The target is an NAD(P)-binding domain-containing protein from Streptomyces, possibly one domain of it, and the binder is a nanobody.

Target sequence: MTTVTLLHPGAMGAEVGAQAHRAGTRVLHVPTGRGSASVERARKAGLEAAESLGSALAVSDLVLSICPPHAAEDVAREVLEHAFTGVYVEANAISPDRALRIDAACRERGVVMVDGSIIGAPPPPDRTAPRGST

Starting nanobody, the first reference: QVQLVESGGGLVQAGGSLRLSCGASGTTDIPLYGGWYRQASGKQRELVASITPDDYAVYADSVKGRFTISRDNAKNTVYLQMNSLKPEDTAVYYCKAIIFEGYKFSSYWGQGTQVTVSS

This is the structural model for those sequences.
Amino acid sequence: MTTVTLLHPGAMGAEVGAQAHRAGTRVLHVPTGRGSASVERARKAGLEAAESLGSALAVSDLVLSICPPHAAEDVAREVLEHAFTGVYVEANAISPDRALRIDAACRERGVVMVDGSIIGAPPPPDRTAPRGST
Amino acid sequence: QVQLVESGGGLVQAGGSLRLSCGASGTTDIPLYGGWYRQASGKQRELVASITPDDYAVYADSVKGRFTISRDNAKNTVYLQMNSLKPEDTAVYYCKAIIFEGYKFSSYWGQGTQVTVSS
Repeated sequence: MTTVTLLHPGAMGAEVGAQAHRAGTRVLHVPTGRGSASVERARKAGLEAAESLGSALAVSDLVLSICPPHAAEDVAREVLEHAFTGVYVEANAISPDRALRIDAACRERGVVMVDGSIIGAPPPPDRTAPRGST
Repeated sequence: QVQLVESGGGLVQAGGSLRLSCGASGTTDIPLYGGWYRQASGKQRELVASITPDDYAVYADSVKGRFTISRDNAKNTVYLQMNSLKPEDTAVYYCKAIIFEGYKFSSYWGQGTQVTVSS
């Protein structure tokens, strides 16, 4: 069974995580330090709570980074502070410069960064029912 | 069912070369990750080299300049060219692939192939 650490289950992250979970992937999230809305989205998505980032990474084949663009480098740095040597899927809408910095940091640690555009994004919500949540 | 089929291992003298192959069957998608790992007797498995769909490669420091990872998308195969082999390269070599298909992430390992470098 393939295990993925999802960082983090915002609206888009939770939907991508839910689709992967329904398709048969074990999807972990790290609730420590996250708000109640994030934890609830993860629960509704069927994601498995890990005790810590370190414990999630130890059992994961890859990290899926879906977070606000301004957090993308911080998320990568947190992952790279662990002995993670798997695949880092960068699925955020970030500038080329920011993507290059994350890629360089991954290379220094023997981590392969993959452009997350290859996995695609879930379809947008119904256009007649706008959703203003984070 | 996706299967990884490894080949190319064996016994070689120091300074020699081997080419490992890892073919993926049961899928037409290009893996989003292809990698070679090795495990020497009494040691932990370590990453040797990996490659992305855009042909970017990462190497362990111990093999840089001697090993080259590549892929052939038409054959869905990842290669490891190992040149200037040293006795320290003796290990079981494993290939790994991660495939994304139908919203599912699937990770596969080969069974391993022995590489023995004699002095």

Every structure and every outcome described here was computed, not measured, so statements about binding are predictions throughout. Residues are numbered sequentially along each chain shown, not by an antibody scheme.

The first variant carried T52P + V58I, both in CDR2. In the reference, the binder's T52 rested against the target's V112, and its V58 sat against the target's G110 and V112. Together the two substitutions were predicted to leave binding about where it was, so the starting design remained the reference. P52 made only slight contact with the target's M113 and V114, while I58 moved over to R107. Isoleucine is only a little larger than valine and just as nonpolar, which may be why so little changed, though the pair cannot be separated.

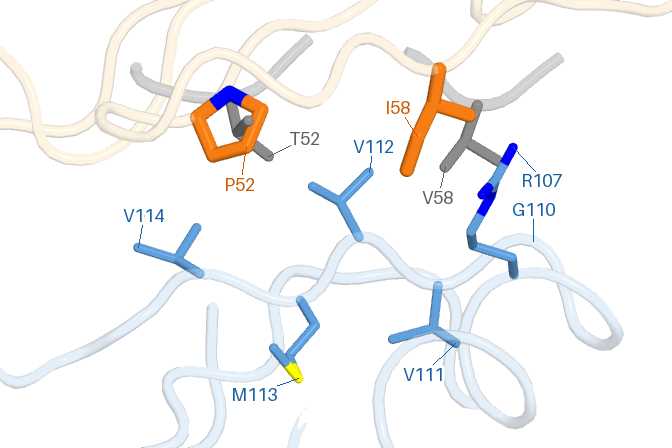
Close-up of V58I + T52P near target residues R107, G110, V111, V112, M113 and V114, with the old side chains in gray, the new ones in orange and the target's residues in blue. Throughout, dashed lines are the polar contacts of just the one model drawn; some don't hold up in repeat predictions, and the text doesn't count them.

Next came Y56R, also in CDR2. The binder's Y56 had been lying against the target's R107. This substitution alone was predicted to strengthen binding, and R56 was carried forward into a new reference. The arginine formed a salt bridge with the target's D103. A plausible reason is that a polar, positively charged side chain suits this mixed-charge patch better than tyrosine's ring does, although this variant cannot show how much the salt bridge itself contributes.

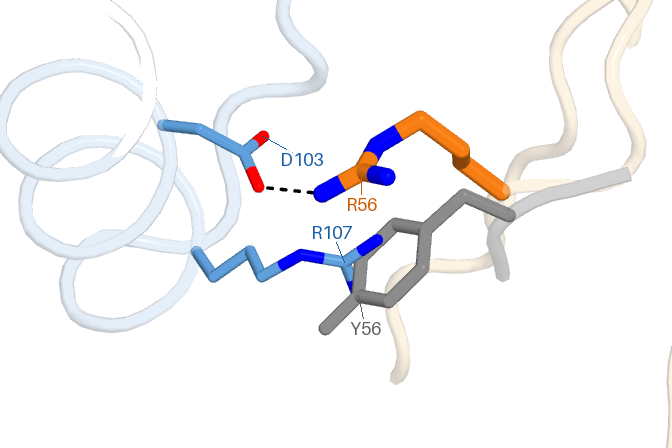
Close-up of Y56R with target residues D103 and R107.

K104L changed a CDR3 lysine that lay along the target's A23 and G24. The predicted binding was essentially unchanged, and the reference kept K104. L104 held the same two neighbors. Elsewhere, the binder's F105 gained contact with the target's T2, while its I98 lost contact with V87. With the local contacts preserved, a flat result is unsurprising.

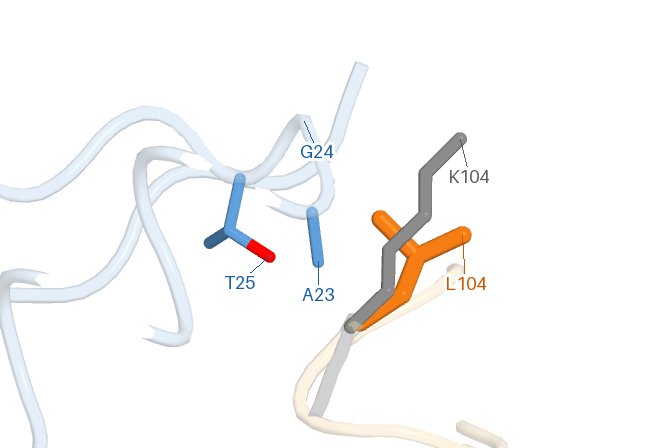
Close-up of K104L with target residues A23, G24 and T25.

The following variant combined S50Y + K96N + K104F. In the reference, the binder's S50 made marginal contact with the target's V112, K96 formed a salt bridge with D61, and K104 sat by A23 and G24. The combination was expected to hurt binding badly, and it was set aside. Y50 did settle against V112, but N96 had no lasting contact with the target, F104 only grazed T25, the whole pose shifted, and F105 lost its backbone hydrogen bond to T2. Asparagine carries no charge to pair with D61, which may be part of the problem, but the three substitutions were not tested apart.

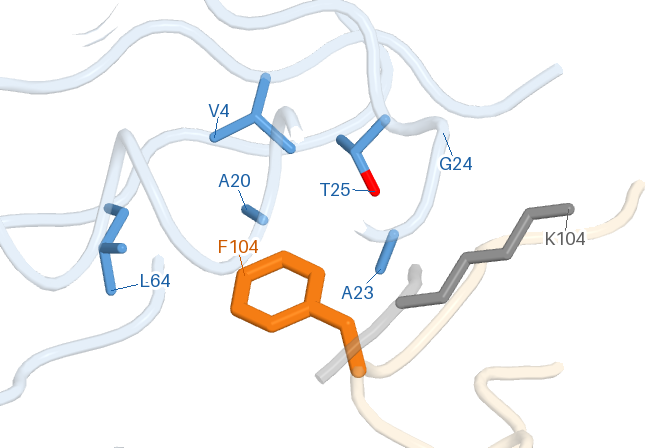
Close-up of K104F with target residues V4, A20, A23, G24, T25 and L64.

K104M returned to that same lysine, this time as a single substitution, with A23 and G24 of the target again the neighbors at stake. It was predicted to weaken binding, so K104 stayed. M104 touched the same two residues that both lysine and leucine had touched. The contacts therefore do not explain why methionine did worse.

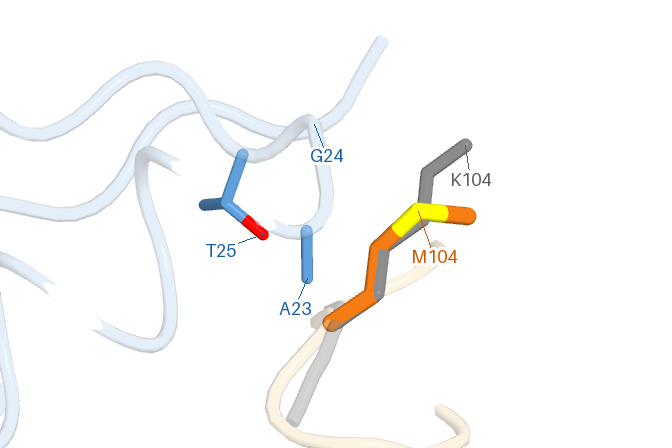
Close-up of K104M with target residues A23, G24 and T25.

Two CDR3 positions changed together in Y103F + S107A. The binder's Y103 had been in contact with the target's Q19, and S107 used its backbone to hydrogen bond with T2. The pair was predicted to strengthen binding, and both substitutions entered the reference. F103 still lay against Q19, and A107 kept the backbone hydrogen bond, which does not depend on the serine side chain. Each substitution removed a hydroxyl that had no recorded hydrogen bond to the target, and shedding such polar groups at a contact surface may have helped. Which of the two mattered more is unknown.

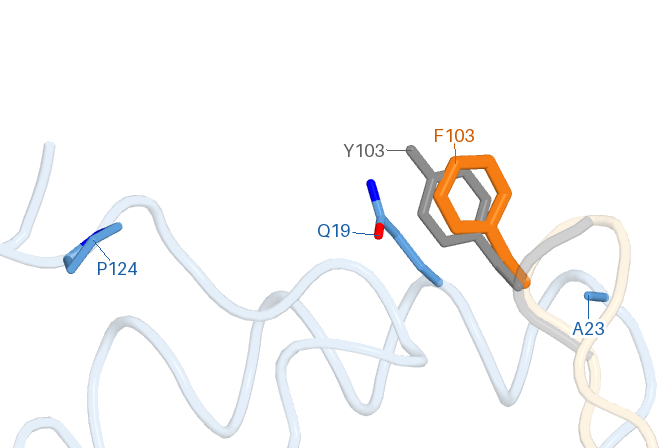
Close-up of Y103F with target residues Q19, A23 and P124.

The variant S50R + R56Y + F105Y put tyrosine back at position 56 and altered two other sites. In the reference, the binder's S50 was at the margin of V112, R56 was paired with D103, and F105 was surrounded by the target's V4, A20, T25, L62, L64 and I119, with backbone hydrogen bonds to T2 and T25. Binding was predicted to be far weaker, and the reference stood. The model did not settle on a trustworthy arrangement, so new contacts cannot be read. One possible contributor is the hydroxyl that F105Y brings into largely nonpolar surroundings.

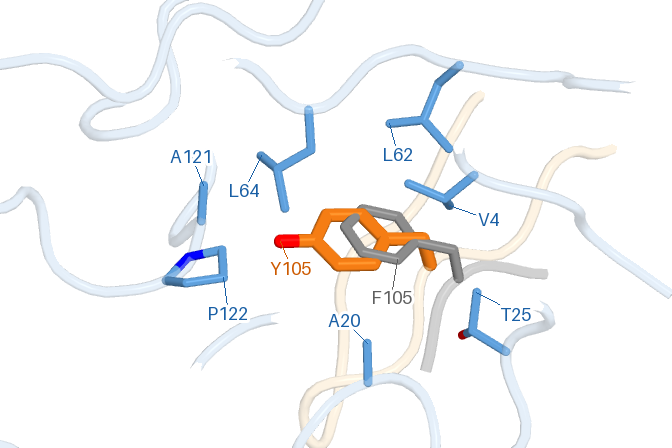
Close-up of F105Y with target residues V4, A20, T25, L62, L64, A121 and P122.

V58F + G102Q + F105S enlarged two side chains and shrank a third. The binder's V58 touched the target's R107, G110 and V112; G102 came just within reach of A23; and F105 filled the nonpolar site described above. The combination was expected to hurt, and nothing was carried forward. F58 shifted toward E108, R109 and G110, and Q102 still only brushed A23. S105 kept both backbone hydrogen bonds but lost all the side-chain packing. Serine is too small and polar to replace a phenylalanine there, which probably counted against the variant, even though the binder's L32, Y33 and Y37 picked up new contacts with the target's V87, G86 and T85.

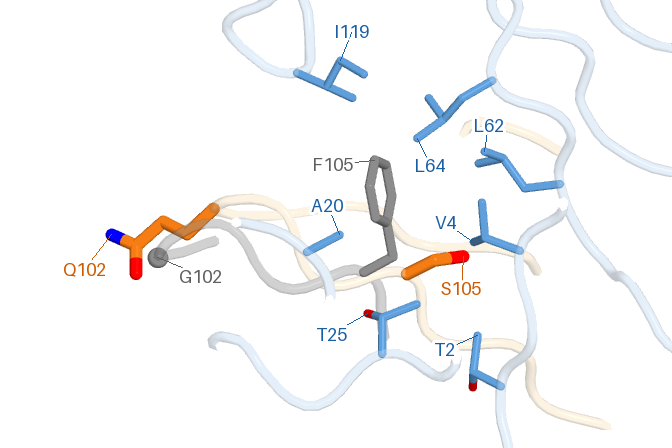
Close-up of F105S + G102Q with target residues T2, V4, A20, T25, L62, L64 and I119.

Serine appeared at 105 again in F100I + G102I + F105S. Here the binder's F100, which lay against the target's I119, was replaced along with G102 and F105. Predicted binding fell sharply, leaving the reference as it was. No reliable pose emerged to show where the new side chains went. Losing two aromatic side chains from a nonpolar surface is a reasonable suspect, but the share of each substitution is unresolved.

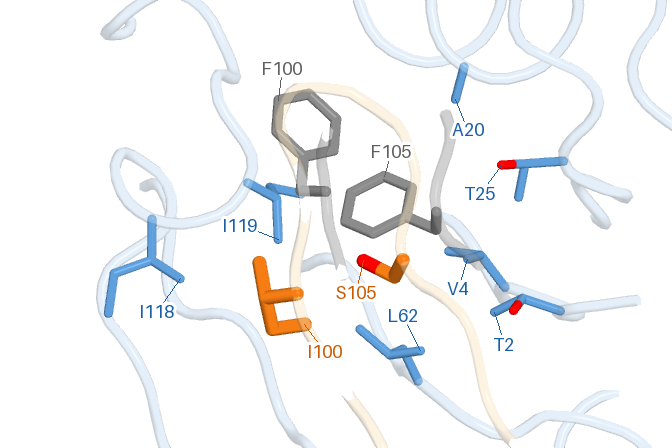
Close-up of F105S + F100I with target residues T2, V4, A20, T25, L62, I118 and I119.

F103W + S106N + A107E altered the end of CDR3. The binder's F103 touched the target's Q19, S106 only skimmed T2, and A107 held T2 through its backbone. This variant, too, was predicted to bind far more weakly, and it was dropped. W103 actually gained contact, reaching A121 and P122 as well as Q19, and N106 behaved much like the serine. E107, however, lost the bond to T2 and sat near the target's D61, while the binder's K96 lost its salt bridge with that same aspartate. Repulsion between two negative charges is the likeliest trouble, though the tryptophan was never tested alone.

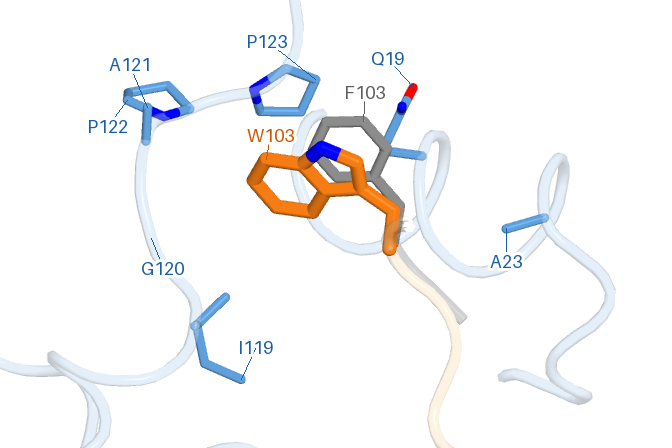
Close-up of F103W with target residues Q19, A23, I119, G120, A121, P122 and P123.

Attention returned to CDR2 with T52N + D54A + V58A. The binder's T52 touched the target's V112 and V114, D54 had no steady contact, and V58 lay against R107, G110 and V112. The trio was predicted to strengthen binding, and all three substitutions joined the reference. N52 stayed on V112 and its side chain hydrogen bonded to the backbone of M113. A54 remained without contact, and A58 kept its predecessor's neighbors while adding V111. In the framework, Y37 and L47 gained contacts with the target's T85. The new hydrogen bond from the polar asparagine may be part of the gain, but the credit cannot be divided.

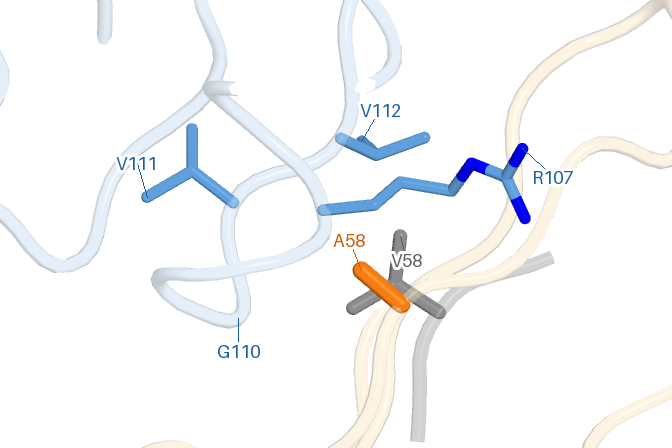
Close-up of V58A with target residues R107, G110, V111 and V112.

R56N + F100A + F105H removed the arginine and two phenylalanines at once. The binder's R56 was paired with the target's D103 while sitting near the like-charged R107; F100 lay on I119; and F105 was lodged among V4, A20, T25, L62 and I119. Binding was expected to suffer severely, and the reference was retained. The predicted pose was too uncertain to interpret. Alanine is much smaller than phenylalanine and histidine more polar, so a loss of nonpolar contact is the natural inference.

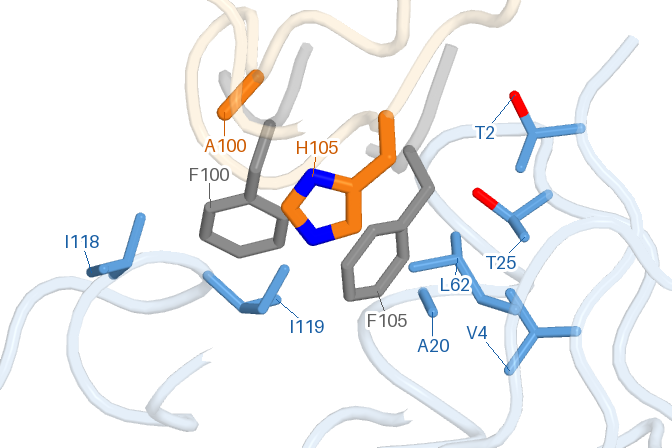
Close-up of F105H + F100A with target residues T2, V4, A20, T25, L62, I118 and I119.

Position 105 received a larger aromatic in Y33E + F100T + F105W. The binder's Y33, in CDR1, rested on the target's V87 and V112, while F100 and F105 held the positions just described. The result was a predicted large loss of binding, so none of the three was kept. E33 retained V87 but not V112, T100 had only a faint hold on I118 and I119, and W105 lost L62 and the backbone hydrogen bond to T25. A charged glutamate beside valines is a poor chemical match and may have contributed, as may the other two changes.

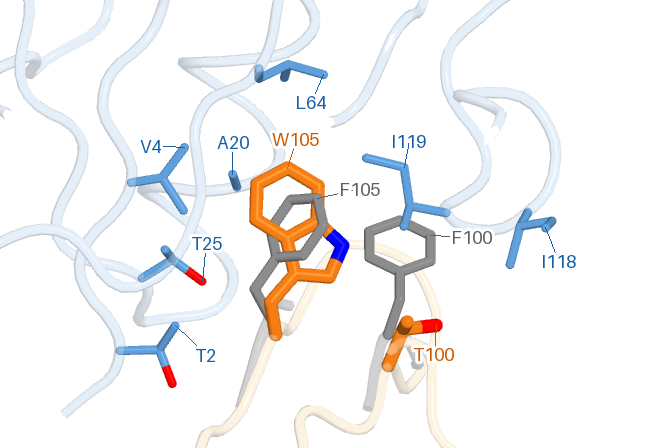
Close-up of F105W + F100T with target residues T2, V4, A20, T25, L64, I118 and I119.

R56K + I98L made two seemingly mild exchanges. The binder's R56 was bridged to the target's D103, and I98 in CDR3 sat against D61. Even so, the pair was predicted to weaken binding greatly, and it was discarded. K56 kept a positive charge near R107 but no longer formed the salt bridge. L98 turned to L62 and V87, while the binder's Y33 and A58 both lost contact with V112. These changes do not fully explain so large a drop between side chains this similar.

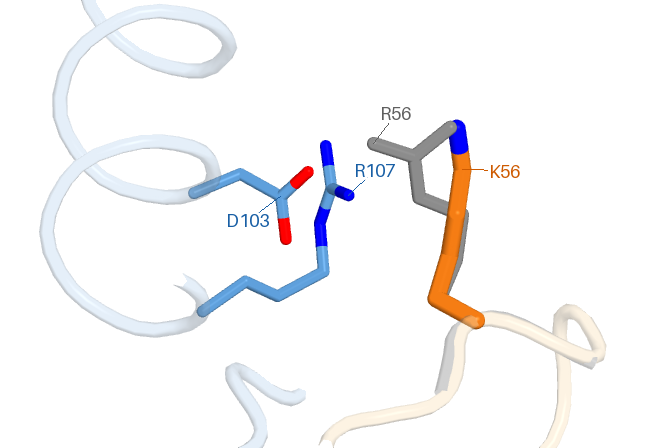
Close-up of R56K with target residues D103 and R107.

L32Q was a single substitution in CDR1, where the binder's leucine had only marginal contact with the target's V87, V114 and I118. It was predicted to improve binding, and Q32 became part of the reference. The glutamine rested more firmly on I118, and the binder's F100 extended its contacts to V89 and V114, although F105 gave up its backbone hydrogen bond to T25. Leucine had little packing to lose here, and the wider nonpolar contact of F100 may account for the benefit.

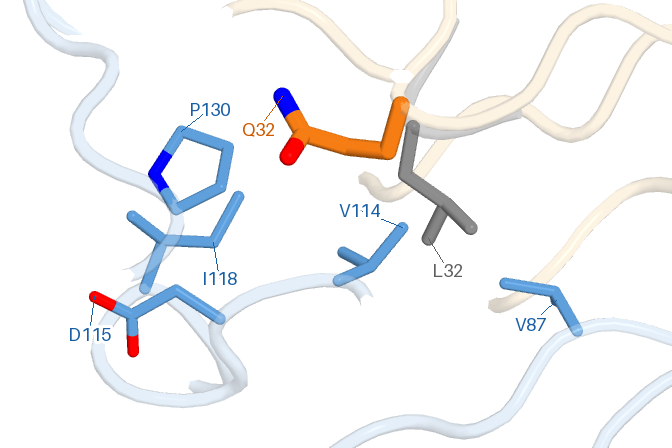
Close-up of L32Q with target residues V87, V114, D115, I118 and P130.

R56N then tested asparagine by itself at a position where the binder's arginine bridged D103 and sat close to R107. Predicted binding was about equal, so the reference kept R56. N56 made only light contact with D103 and V112. Losing the salt bridge may have been offset by relief from the like charge of R107, which would explain why the exchange cost so little.

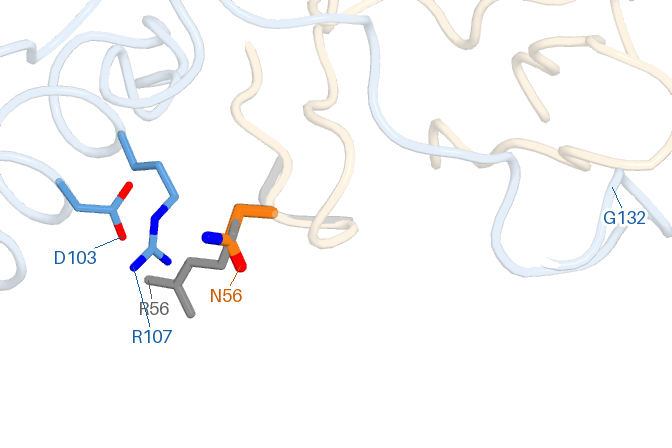
Close-up of R56N with target residues D103, R107 and G132.

The overall best design was therefore the L32Q variant, which also carried T52N, D54A, Y56R, V58A, Y103F and S107A. It was predicted to bind far better than the starting nanobody, through a confidently modeled interface.

Final nanobody: QVQLVESGGGLVQAGGSLRLSCGASGTTDIPQYGGWYRQASGKQRELVASINPADRAAYADSVKGRFTISRDNAKNTVYLQMNSLKPEDTAVYYCKAIIFEGFKFSAYWGQGTQVTVSS

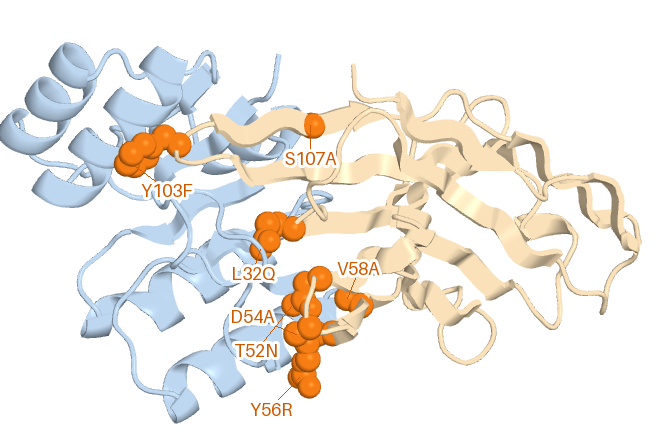
The whole final complex, with the target in pale blue, the binder in pale orange, and the side chains that differ from the start shown as orange spheres.

For this target, the predictions favor a nonpolar CDR3 core. F105 belongs among the target's V4, A20, L62 and I119; tyrosine, serine, histidine and tryptophan all appeared there in losing combinations, though never alone. F100, facing V89, V114, I118 and I119, also looks best left aromatic, with the same caveat. F103 suits its site beside V16 and Q19. Position 107 favors a small, neutral residue whose backbone can reach T2, and a negative charge near D61 is best avoided. K96 offers D61 the opposite charge.

In CDR2, asparagine at 52 and a small residue at 58 accompanied a gain. At 56, arginine and asparagine scored alike and arginine beat tyrosine; lysine was tried only alongside I98L. In CDR1, glutamine at 32 was favored in isolation, while Y33 suits the valines V87 and V112 better than an acid is likely to. At 104, lysine and leucine were equivalent and methionine was worse, a reminder that similar contacts do not guarantee similar predictions.